Engineer: The target is a DUF7668 domain-containing protein from Propionibacterium acidifaciens: MIRNENLPSSLVSSIQRIIDLIVEHNWAELSKDAPNSRVQWADMERELNSYGEDYATLPDDFIEKTHFGRLTSGGYWIDCPLWVVGHKTSDLEVQMEAFQKDSDAKWDIQIDDIRVP

The starting antibody Fv is: VH: QVQLVQSGGEVKKPGASVKVSCKASGYTLTNSFMSWVRQAPGQGLEWMGWILAVYDITKYAQKVQGRVSMTIDTHTSTANMELRSLRSDDTAVYYCAKAFVFLAGGKYYPQIKVWGQGTTVTVSS VL: DVVMTQSPLSLPVTLGQPASISCRSSQSLLHSNGNNLLSWFQQRPGQSPRRLIYKGSIRASGVPDRFSGSGSGTDFTLKISRVEAEDVGVYYCMQSFQEPQTFGGGTKVEIK

The two are predicted to dock like this:
């Protein structure tokens, strides 16, 4: 399916950083980088461990398997699957929202959930 | 949380073989890199190689190439390292270490994250 | 092979004082994507190594905030802001930029 809109490159980079911290279970850095997240880190830990998968960092082309759209509030919703070795997505997805006060501001990424859709 | 539990220590004669096992709890090892590192008495750490089971890919350090075999049994979540034709300078603590993977530019960069408790192998005549 | 050089080899420190350990690589560990493929490990006496820092500067989960990593490319530093008794041990840097993956020679931290 061809999309009419791509995510800004600065948002793509921010998503990569957030996902890399998630798969490393680095909750301390996530508390700094995604402080407005709705999810509890203990719940994230439990969900990540429940499937017995070893999740990898995002490949360079991860956006091709990511679903996203605009929010009426002016940000983005993002459903980003986690990846495993072999350039393959897992069934597990991270659901996020992203907001920016202006075009030069750092993205405020808020993790809402991690689940199998 | 990944926990790696290794087999017990062994005493071997020169020329023998040793097999060190490493069991991962709570994870399958299919899509994981398992690294092996050794430490001779009073010495630093020496990388021996890694294995990725899903593609049957191994990389071995030149120093042990030809004498080492690394395997993963995904049904039991157990990695094994066999070192053959043992010499006295193979006396060391052998560690398995589960690696986290960065994918960049189409290449894997295994980063050691979690270490087993170590297995002492003593080679003496 | 990438050669990793640590200094000092031995570092006696008074409790509560800072400690600084240097690691230098024979070639850049900075990937074109901006990541430094350098890790720091702590090995307490009689124990297996434990990861402290990855990507040159990111503190691993569960590691106290008195540990920090800095540097890029060929020069990296591990700092302990205030040394505690439990910090005694040998510290290793390791590059994962290319095989064979290689460690520094280690820095032994002791309380004096």
């Amino acid at each position: 399916m061809i999309r009419n809109e791509n995510l800004p490159s600065s948002l793509v980079s921010s998503i990569q950083r957030i996902i890399d911290l998630i798969v490393e279970h680095n909750w301390a850095e996530l508390s700094k980088d995604a402080p407005n997240s709705r999810v509890q880190w203990a719940d994230m830990e439990r969900e990540l461990n429940s499937y017995g998968e070893d999740y990898a960092t995002l490949p360079d082309d991860f956006i091709e398997k990511t679903h996203f759209g605009r929010l009426t509030s002016g940000g983005y919703w993002i459903d980003c699957p986690l990846w495993v070795v072999g350039h393959k997505t897992s069934d597990l997805e991270v659901q996020m929202e992203a907001f920016q006060k202006d075009s030069d501001a750092k993205w405020d990424i808020q993790i809402d959930d991690i689940r199998v859709p | 949380q990944v926990q790696l539990v290794q087999s017990g220590g062994e005493v071997k004669k020169p020329g023998a073989s040793v097999k060190v096992s490493c069991k991962a709890s709570g994870y399958t090892l299919t899509n994981s890199f398992m690294s092996w590192v050794r430490q001779a008495p009073g010495q630093g750490l020496e990388w021996m190689g890694w294995i990725l089971a899903v593609y049957d890919i191994t990389k071995y350090a030149q120093k042990v190439q030809g004498r080492v075999s690394m395997t993963i049994d995904t049904h039991t979540s157990t990695a094994n390292m066999e070192l053959r034709s043992l010499r006295s300078d193979d006396t060391a603590v052998y560690y398995c270490a589960k690696a986290f993977v960065f994918l960049a530019g189409g290449k894997y960069y295994p980063q050691i994250k979690v270490w087993g408790q170590g297995t002492t192998v003593t080679v003496s005549s | 092979d990438v050669v990793m050089t640590q200094s000092p080899l031995s570092l006696p420190v008074t409790l509560g004082q800072p400690a600084s350990i240097s690691c230098r690589s024979s070639q850049s560990l900075l990937h074109s994507n901006g990541n430094n493929l350098l890790s720091w490990f702590q090995q307490r006496p009689g124990q297996s190594p434990r990861r402290l820092i990855y990507k040159g500067s990111i503190r691993a989960s569960g590691v106290p905030d008195r540990f920090s990593g800095s540097g890029s490319g060929t020069d990296f530093t591990l700092k302990i802001s205030r040394v505690e008794a439990e910090d005694v041990g040998v510290y290793y840097c390791m590059q994962s930029f290319q095989e064979p993956q290689t460690f520094g020679g280690g820095t032994k931290v002791e309380i004096k």

How does it sit?

Analyst: Every structure and outcome here is computed, with no affinity measurements behind it. H: and L: mark the antibody's heavy and light chains, each numbered sequentially; unprefixed residues are the target's.

CDR-H3 lies across Val23, Glu24 and the loop from Asp54 to Asp60, while CDR-H1 and CDR-H2 reach Val84 to Gly86. Salt bridges join H:Lys98 to Asp54, L:Lys55 to Asp20, and both H:Lys113 and L:Arg51 to Glu24.

Engineer: The first round is H:F102L+L:S61D. H:Phe102 in CDR-H3 rests on Thr57, and L:Ser61 in CDR-L2 grazes His25 and Asn26. A predicted upgrade or downgrade?

Analyst: A downgrade. The variant has no reliable pose, so contacts cannot explain why.

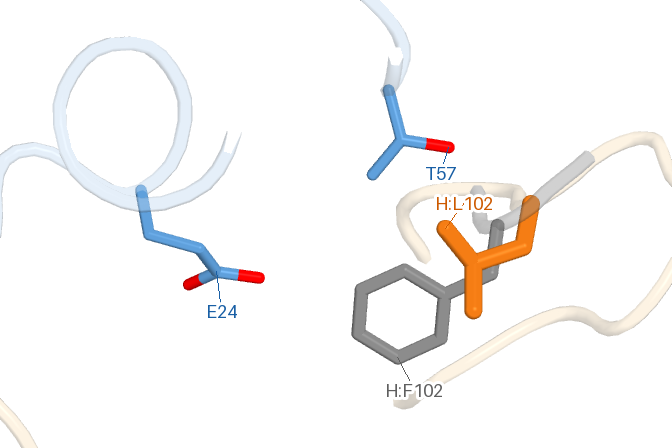
H:F102L overlaid on the earlier pose near Glu24 and Thr57, with the old side chain gray, the new one orange and target residues blue. Throughout, dashed lines are the polar contacts of just the one model drawn; the discussion ignores those that don't recur across predictions.

Engineer: In H:F33I+L:I58R, H:Phe33 sits against Val85 and L:Ile58 brushes Asn26 and Glu29. Is modelled binding better or worse?

Analyst: Worse. Again the placement is uncertain, and neither mutation can be singled out.

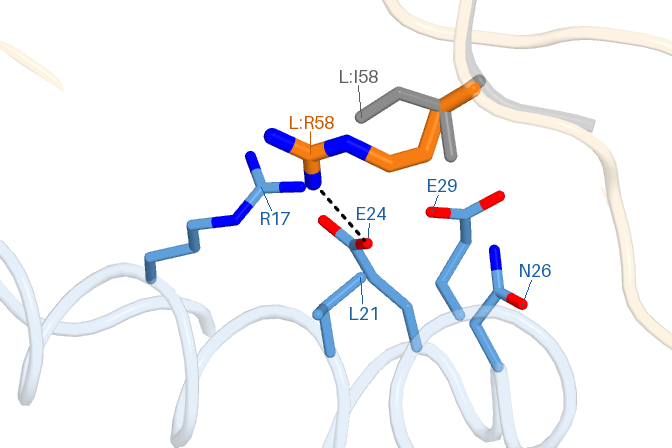
L:I58R near Arg17, Leu21, Asn26 and Glu29.

Engineer: H:F100I+H:L103Y changes CDR-H3, where H:Phe100 covers Val23, Glu24 and Thr57, and the H:Leu103 backbone hydrogen-bonds to Thr57. Would skipping it miss a better predicted binder?

Analyst: Yes, a far better one, and it becomes the baseline. H:Ile100 keeps all three contacts. H:Tyr103 lies against His87 and pairs backbones with Asp60, which H:Ala104 now touches too, although H:Tyr108 loses its bond to Gly86. The loop probably seats better, through either mutation or both.

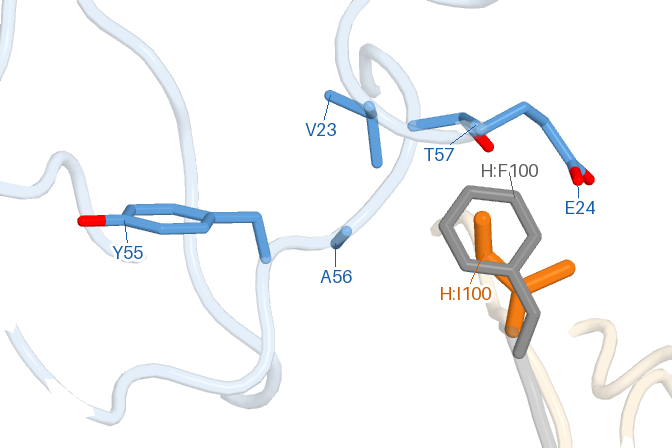
H:F100I beside Val23, Glu24 and Thr57.

Engineer: For H:F33A+H:L52I+H:Y55E, H:Phe33 and H:Leu52 touch Val85, and H:Tyr55 hydrogen-bonds to the Gly86 backbone. Has computed binding improved?

Analyst: Yes, and all three carry forward. H:Ala33 leaves the target, H:Ile52 skims Val85, and H:Glu55 touches Gly86 without the bond. However, H:Val54 now meets Val85, H:Asn31 bonds to Glu53 and H:Tyr103 reaches Pro59. Shedding bulk may let neighbours settle closer.

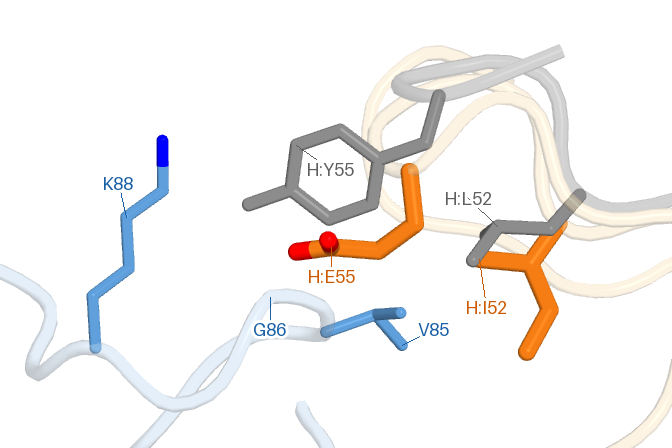
H:Y55E and H:L52I near Val85, Gly86 and Lys88.

Engineer: H:I100R+H:K113H replaces the isoleucine on Val23, Glu24 and Thr57 and the lysine paired with Glu24. Good or bad for predicted binding?

Analyst: Bad. H:Arg100 forms salt bridges with Glu24 and Asp54 but leaves Thr57, and H:His113 makes no lasting contact. The new charge pairs apparently cannot repay those losses.

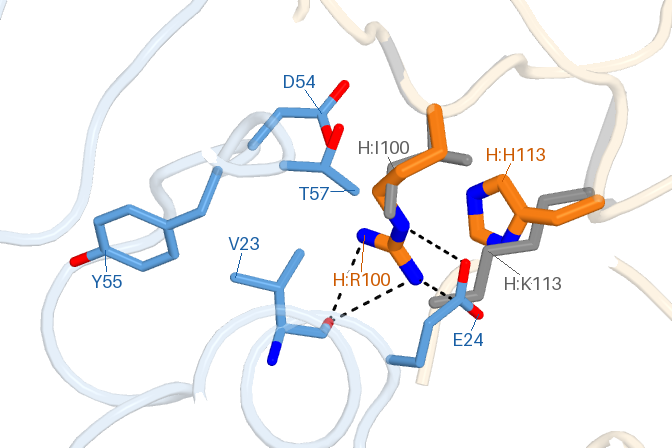
H:I100R and H:K113H near Val23, Glu24, Asp54 and Thr57.

Engineer: In H:Y108F+L:A60L+L:S61T, H:Tyr108 grazes Val85 to His87, while both CDR-L2 residues lightly touch Asn26. Is recognition expected to improve?

Analyst: No, it worsens. H:Phe108 rests on Gly86, L:Leu60 remains marginal, and L:Thr61 bonds to Asn26, Trp27 and Ala28. L:Arg59 loses a salt bridge with Glu29, which may offset those bonds.

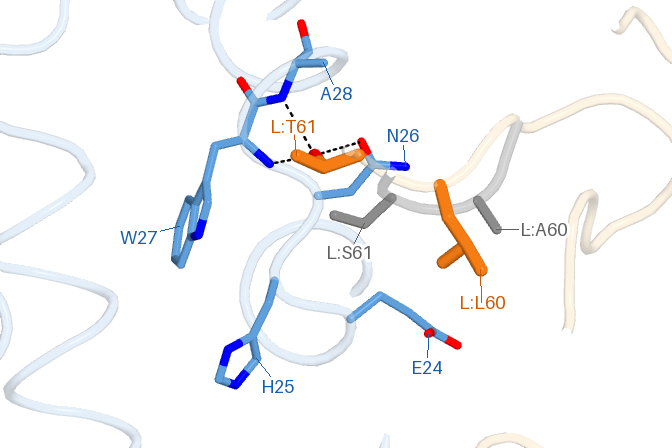
L:S61T and L:A60L beside Glu24 through Ala28.

Engineer: Take H:I100P+H:V101A+H:Y108E. H:Ile100 and H:Tyr108 sit as before, and H:Val101 touches Val85 while its backbone bonds to Thr57. Upgrade or downgrade in the predictions?

Analyst: A large downgrade, with no dependable pose. Proline restricts the backbone and might distort the neighbouring Thr57 pairing, but that is conjecture.

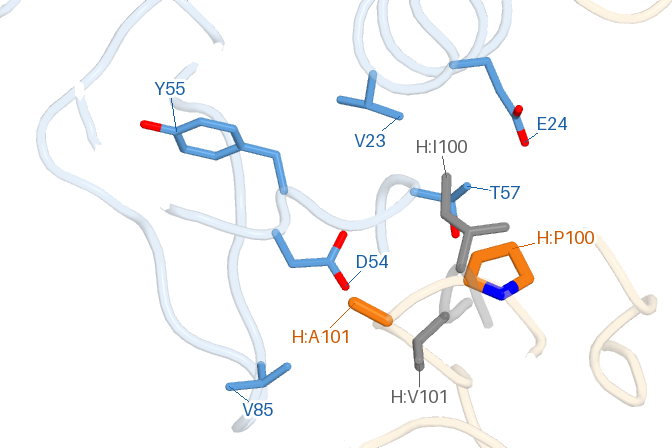
H:V101A and H:I100P near Val23, Glu24, Thr57 and Val85.

Engineer: With L:R59L+L:A60D+L:S61Y, L:Arg59 has a backbone bond to Asn26 and sits between Glu29 and Lys32; the other two barely reach the target. Better or worse predicted binding?

Analyst: About the same, so the baseline stays. L:Leu59 keeps the backbone bond, shedding both attraction to Glu29 and repulsion from Lys32. L:Tyr61 lies along Asn26 to Ala28, but L:Asp60 approaches the like-charged Glu24, and CDR-H3 loses some contacts. These effects may cancel.

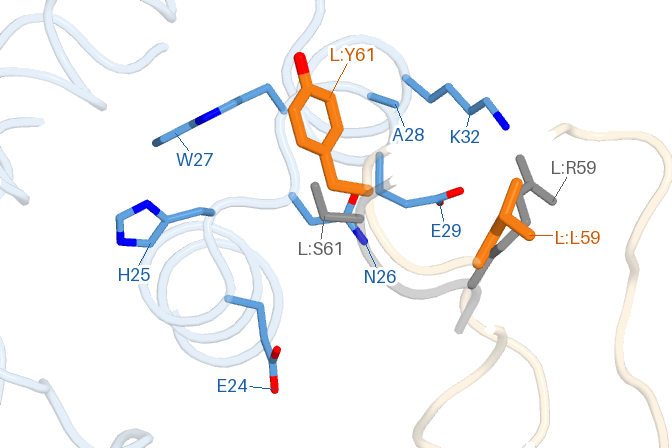
L:S61Y and L:R59L near Asn26, Trp27, Glu29 and Lys32.

Engineer: Before H:E55S+H:A104K+H:K113R, H:Glu55 touches Gly86, H:Ala104 touches Asp60 and H:Lys113 pairs with Glu24. Would dropping this variant cost a better predicted binder?

Analyst: No, binding declines sharply. H:Ser55 loses contact, while H:Lys104 and H:Arg113 form salt bridges with Asp60 and Glu24. Yet H:Tyr103 and H:Gly105 lose their backbone bonds to Asp60, which plausibly matter more than an added charge pair.

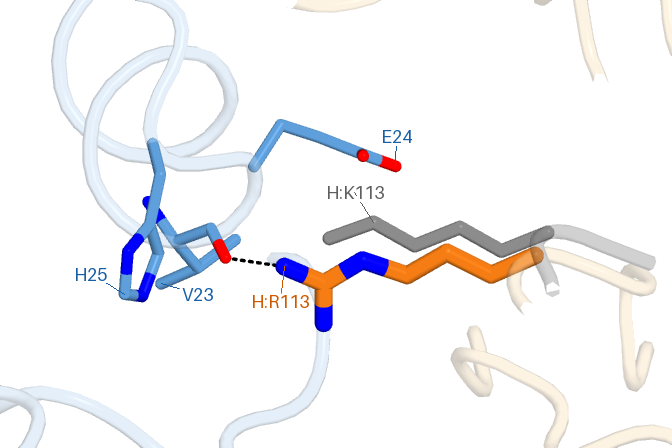
H:K113R beside Val23, Glu24 and His25.

Engineer: In H:N31W+L:Y54R, H:Asn31 bonds to Glu53 and touches Val84; the framework's L:Tyr54 rests on Glu24 and bonds to Asn26. Does modelled binding improve?

Analyst: No, it declines. H:Trp31 covers Val84 and Val85, and L:Arg54 pairs with Asp20 and Glu24, but both original hydrogen bonds disappear. Those acids already have partners, so another cation may add little.

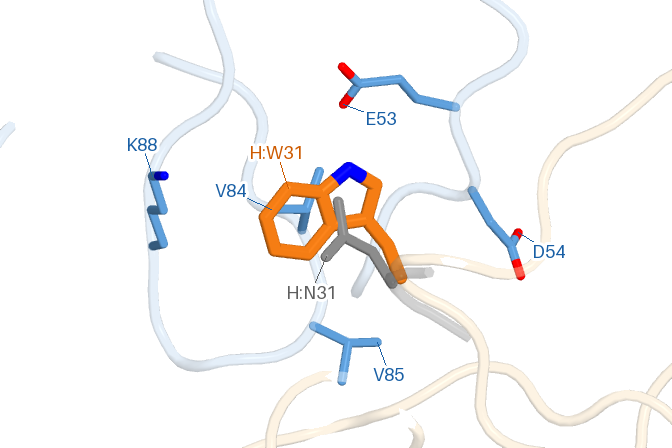
H:N31W near Glu53, Val84 and Val85.

Engineer: For H:I100Y+H:F102Y, H:Ile100 holds its usual three contacts and H:Phe102 now only skims Thr57, Leu58 and Asp60. Is the prediction good or bad?

Analyst: Very bad. H:Tyr100 adds a bond to the Val23 backbone and H:Tyr102 meets Thr57, but H:Tyr103 and H:Ala104 lose their hold on Asp60. Extra bulk may displace the loop.

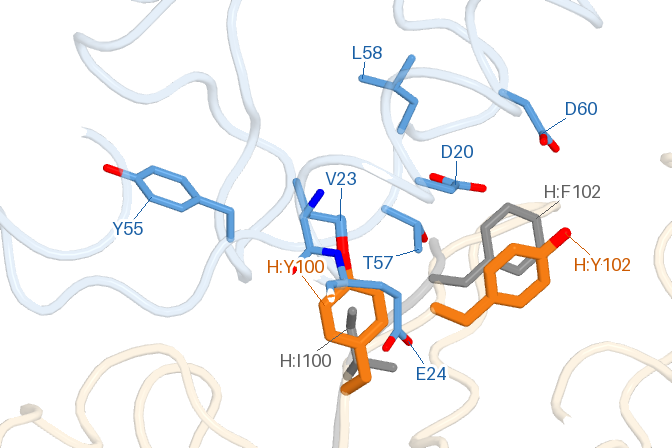
H:I100Y and H:F102Y near Val23, Glu24, Thr57 and Asp60.

Engineer: With H:Y27R+H:V101T, H:Tyr27 in CDR-H1 lies on Gly52 to Asp54, and H:Val101 contacts Thr57 and Val85. Does predicted recognition improve?

Analyst: Yes, making this the baseline. H:Arg27 bonds to Asn49 and forms a salt bridge with Asp54. H:Thr101 leaves Val85 but keeps the Thr57 backbone bonds. H:Phe102 regains Thr57, H:Tyr108 bonds to Gly86 again, and L:Asn35 bonds to Gln16. The gain may come from adding a charge pair with CDR-H3 still anchored, though neither mutation is isolated.

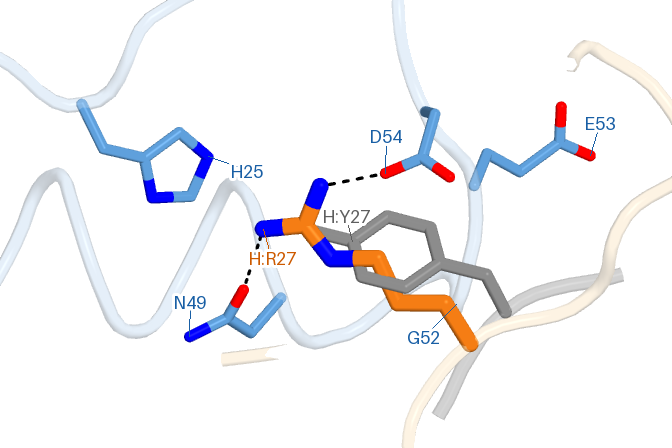
H:Y27R near Asn49, Gly52, Glu53 and Asp54.

Engineer: In H:F102T+H:Y103R+L:I58L, H:Phe102 rests on Thr57, H:Tyr103 holds Asp60 and His87, and L:Ile58 brushes Leu21 and Glu29, among others. A computed upgrade or downgrade?

Analyst: A large downgrade, although H:Thr102 bonds to Thr57, H:Arg103 bonds to His87 and L:Leu58 settles against Leu21 and Glu29. Contacts with Val23 and Gln16 slip, and losing two aromatic rings may weaken the loop's packing.

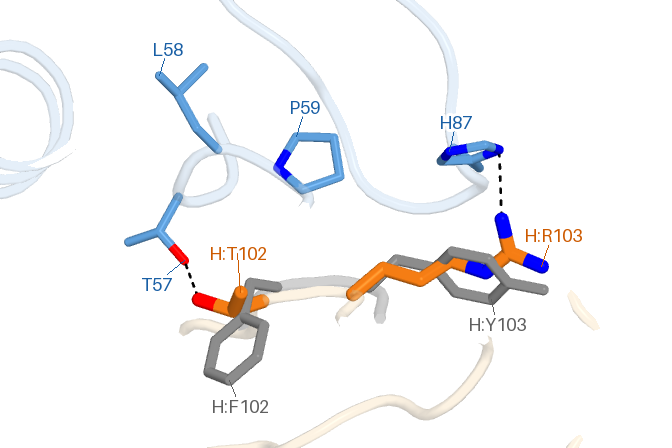
H:Y103R and H:F102T near Thr57, Pro59 and His87.

Engineer: For H:I100M+H:Y108W+L:N33G, H:Ile100 sits as before, H:Tyr108 holds Val85 and Gly86, and the L:Asn33 backbone in CDR-L1 bonds to Gln16. Better or worse, as modelled?

Analyst: Far worse. H:Met100 shifts to Ala56 and Thr57, leaving Val23 and Glu24. H:Trp108 touches Gly86 and His87 without the hydrogen bond, and both light-chain bonds to Gln16 vanish. Any of these could contribute.

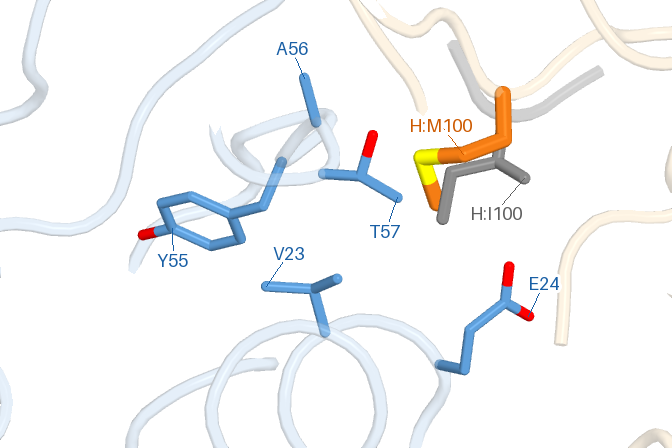
H:I100M near Val23, Glu24, Ala56 and Thr57.

Engineer: L:N33A+L:R59Y replaces that same asparagine on Gln16 and the arginine bonded to Asn26 near Lys32. Would omitting it forfeit a better predicted binder?

Analyst: No, binding falls steeply. L:Tyr59 bonds to Glu29 and Lys32, but L:Ala33 only grazes Gln16, and L:Asn35 lets go too. As with glycine, replacing L:Asn33 may loosen CDR-L1.

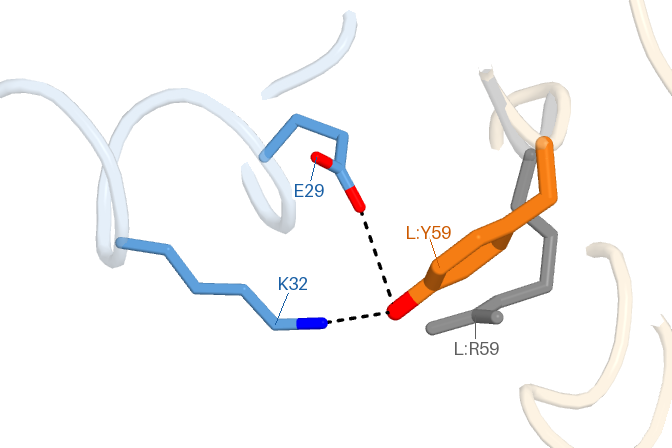
L:R59Y beside Glu29 and Lys32.

Engineer: Which design comes out best overall?

Analyst: The one carrying H:Y27R+H:F33A+H:L52I+H:Y55E+H:F100I+H:V101T+H:L103Y, with the light chain unchanged. It has a confident modelled interface and is predicted to bind far better than the start: VH: QVQLVQSGGEVKKPGASVKVSCKASGRTLTNSAMSWVRQAPGQGLEWMGWIIAVEDITKYAQKVQGRVSMTIDTHTSTANMELRSLRSDDTAVYYCAKAITFYAGGKYYPQIKVWGQGTTVTVSS VL: DVVMTQSPLSLPVTLGQPASISCRSSQSLLHSNGNNLLSWFQQRPGQSPRRLIYKGSIRASGVPDRFSGSGSGTDFTLKISRVEAEDVGVYYCMQSFQEPQTFGGGTKVEIK

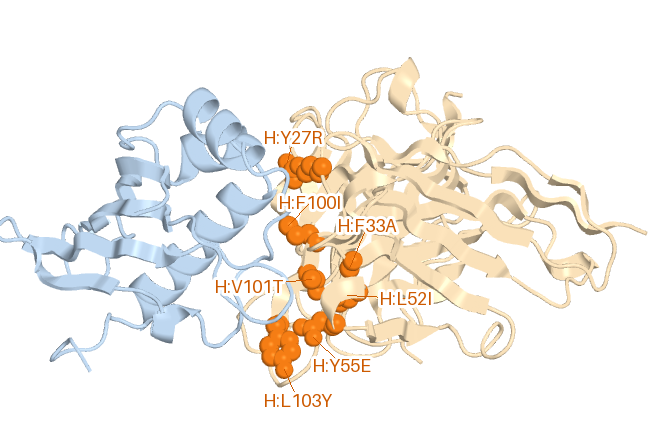
The final complex, with the target pale blue, the binder pale orange and the mutated side chains as orange spheres.

Engineer: So what does this target want?

Analyst: The predictions favor a CDR-H3 whose backbone bonds to Thr57 and Asp60, with compact, branched H:Ile100 against Val23 and Glu24, aromatic H:Phe102 and H:Tyr103, small H:Ala104, and H:Tyr108 bonding to Gly86. They favor cations at the acids: H:Arg27 and H:Lys98 for Asp54, H:Lys113 and L:Arg51 for Glu24, and L:Lys55 for Asp20. Neutral polar residues suit the edges, with H:Asn31 at Glu53, L:Tyr54 at Asn26, and L:Asn33 and L:Asn35 at Gln16. Modest hydrophobic contact seems enough at Val85.

Because the mutations come in groups, these preferences are inferences. They argue against bulky, long or backbone-restricting residues at H:100, against trimming L:Asn33, and against adding salt bridges or hydrogen bonds at the expense of existing anchors.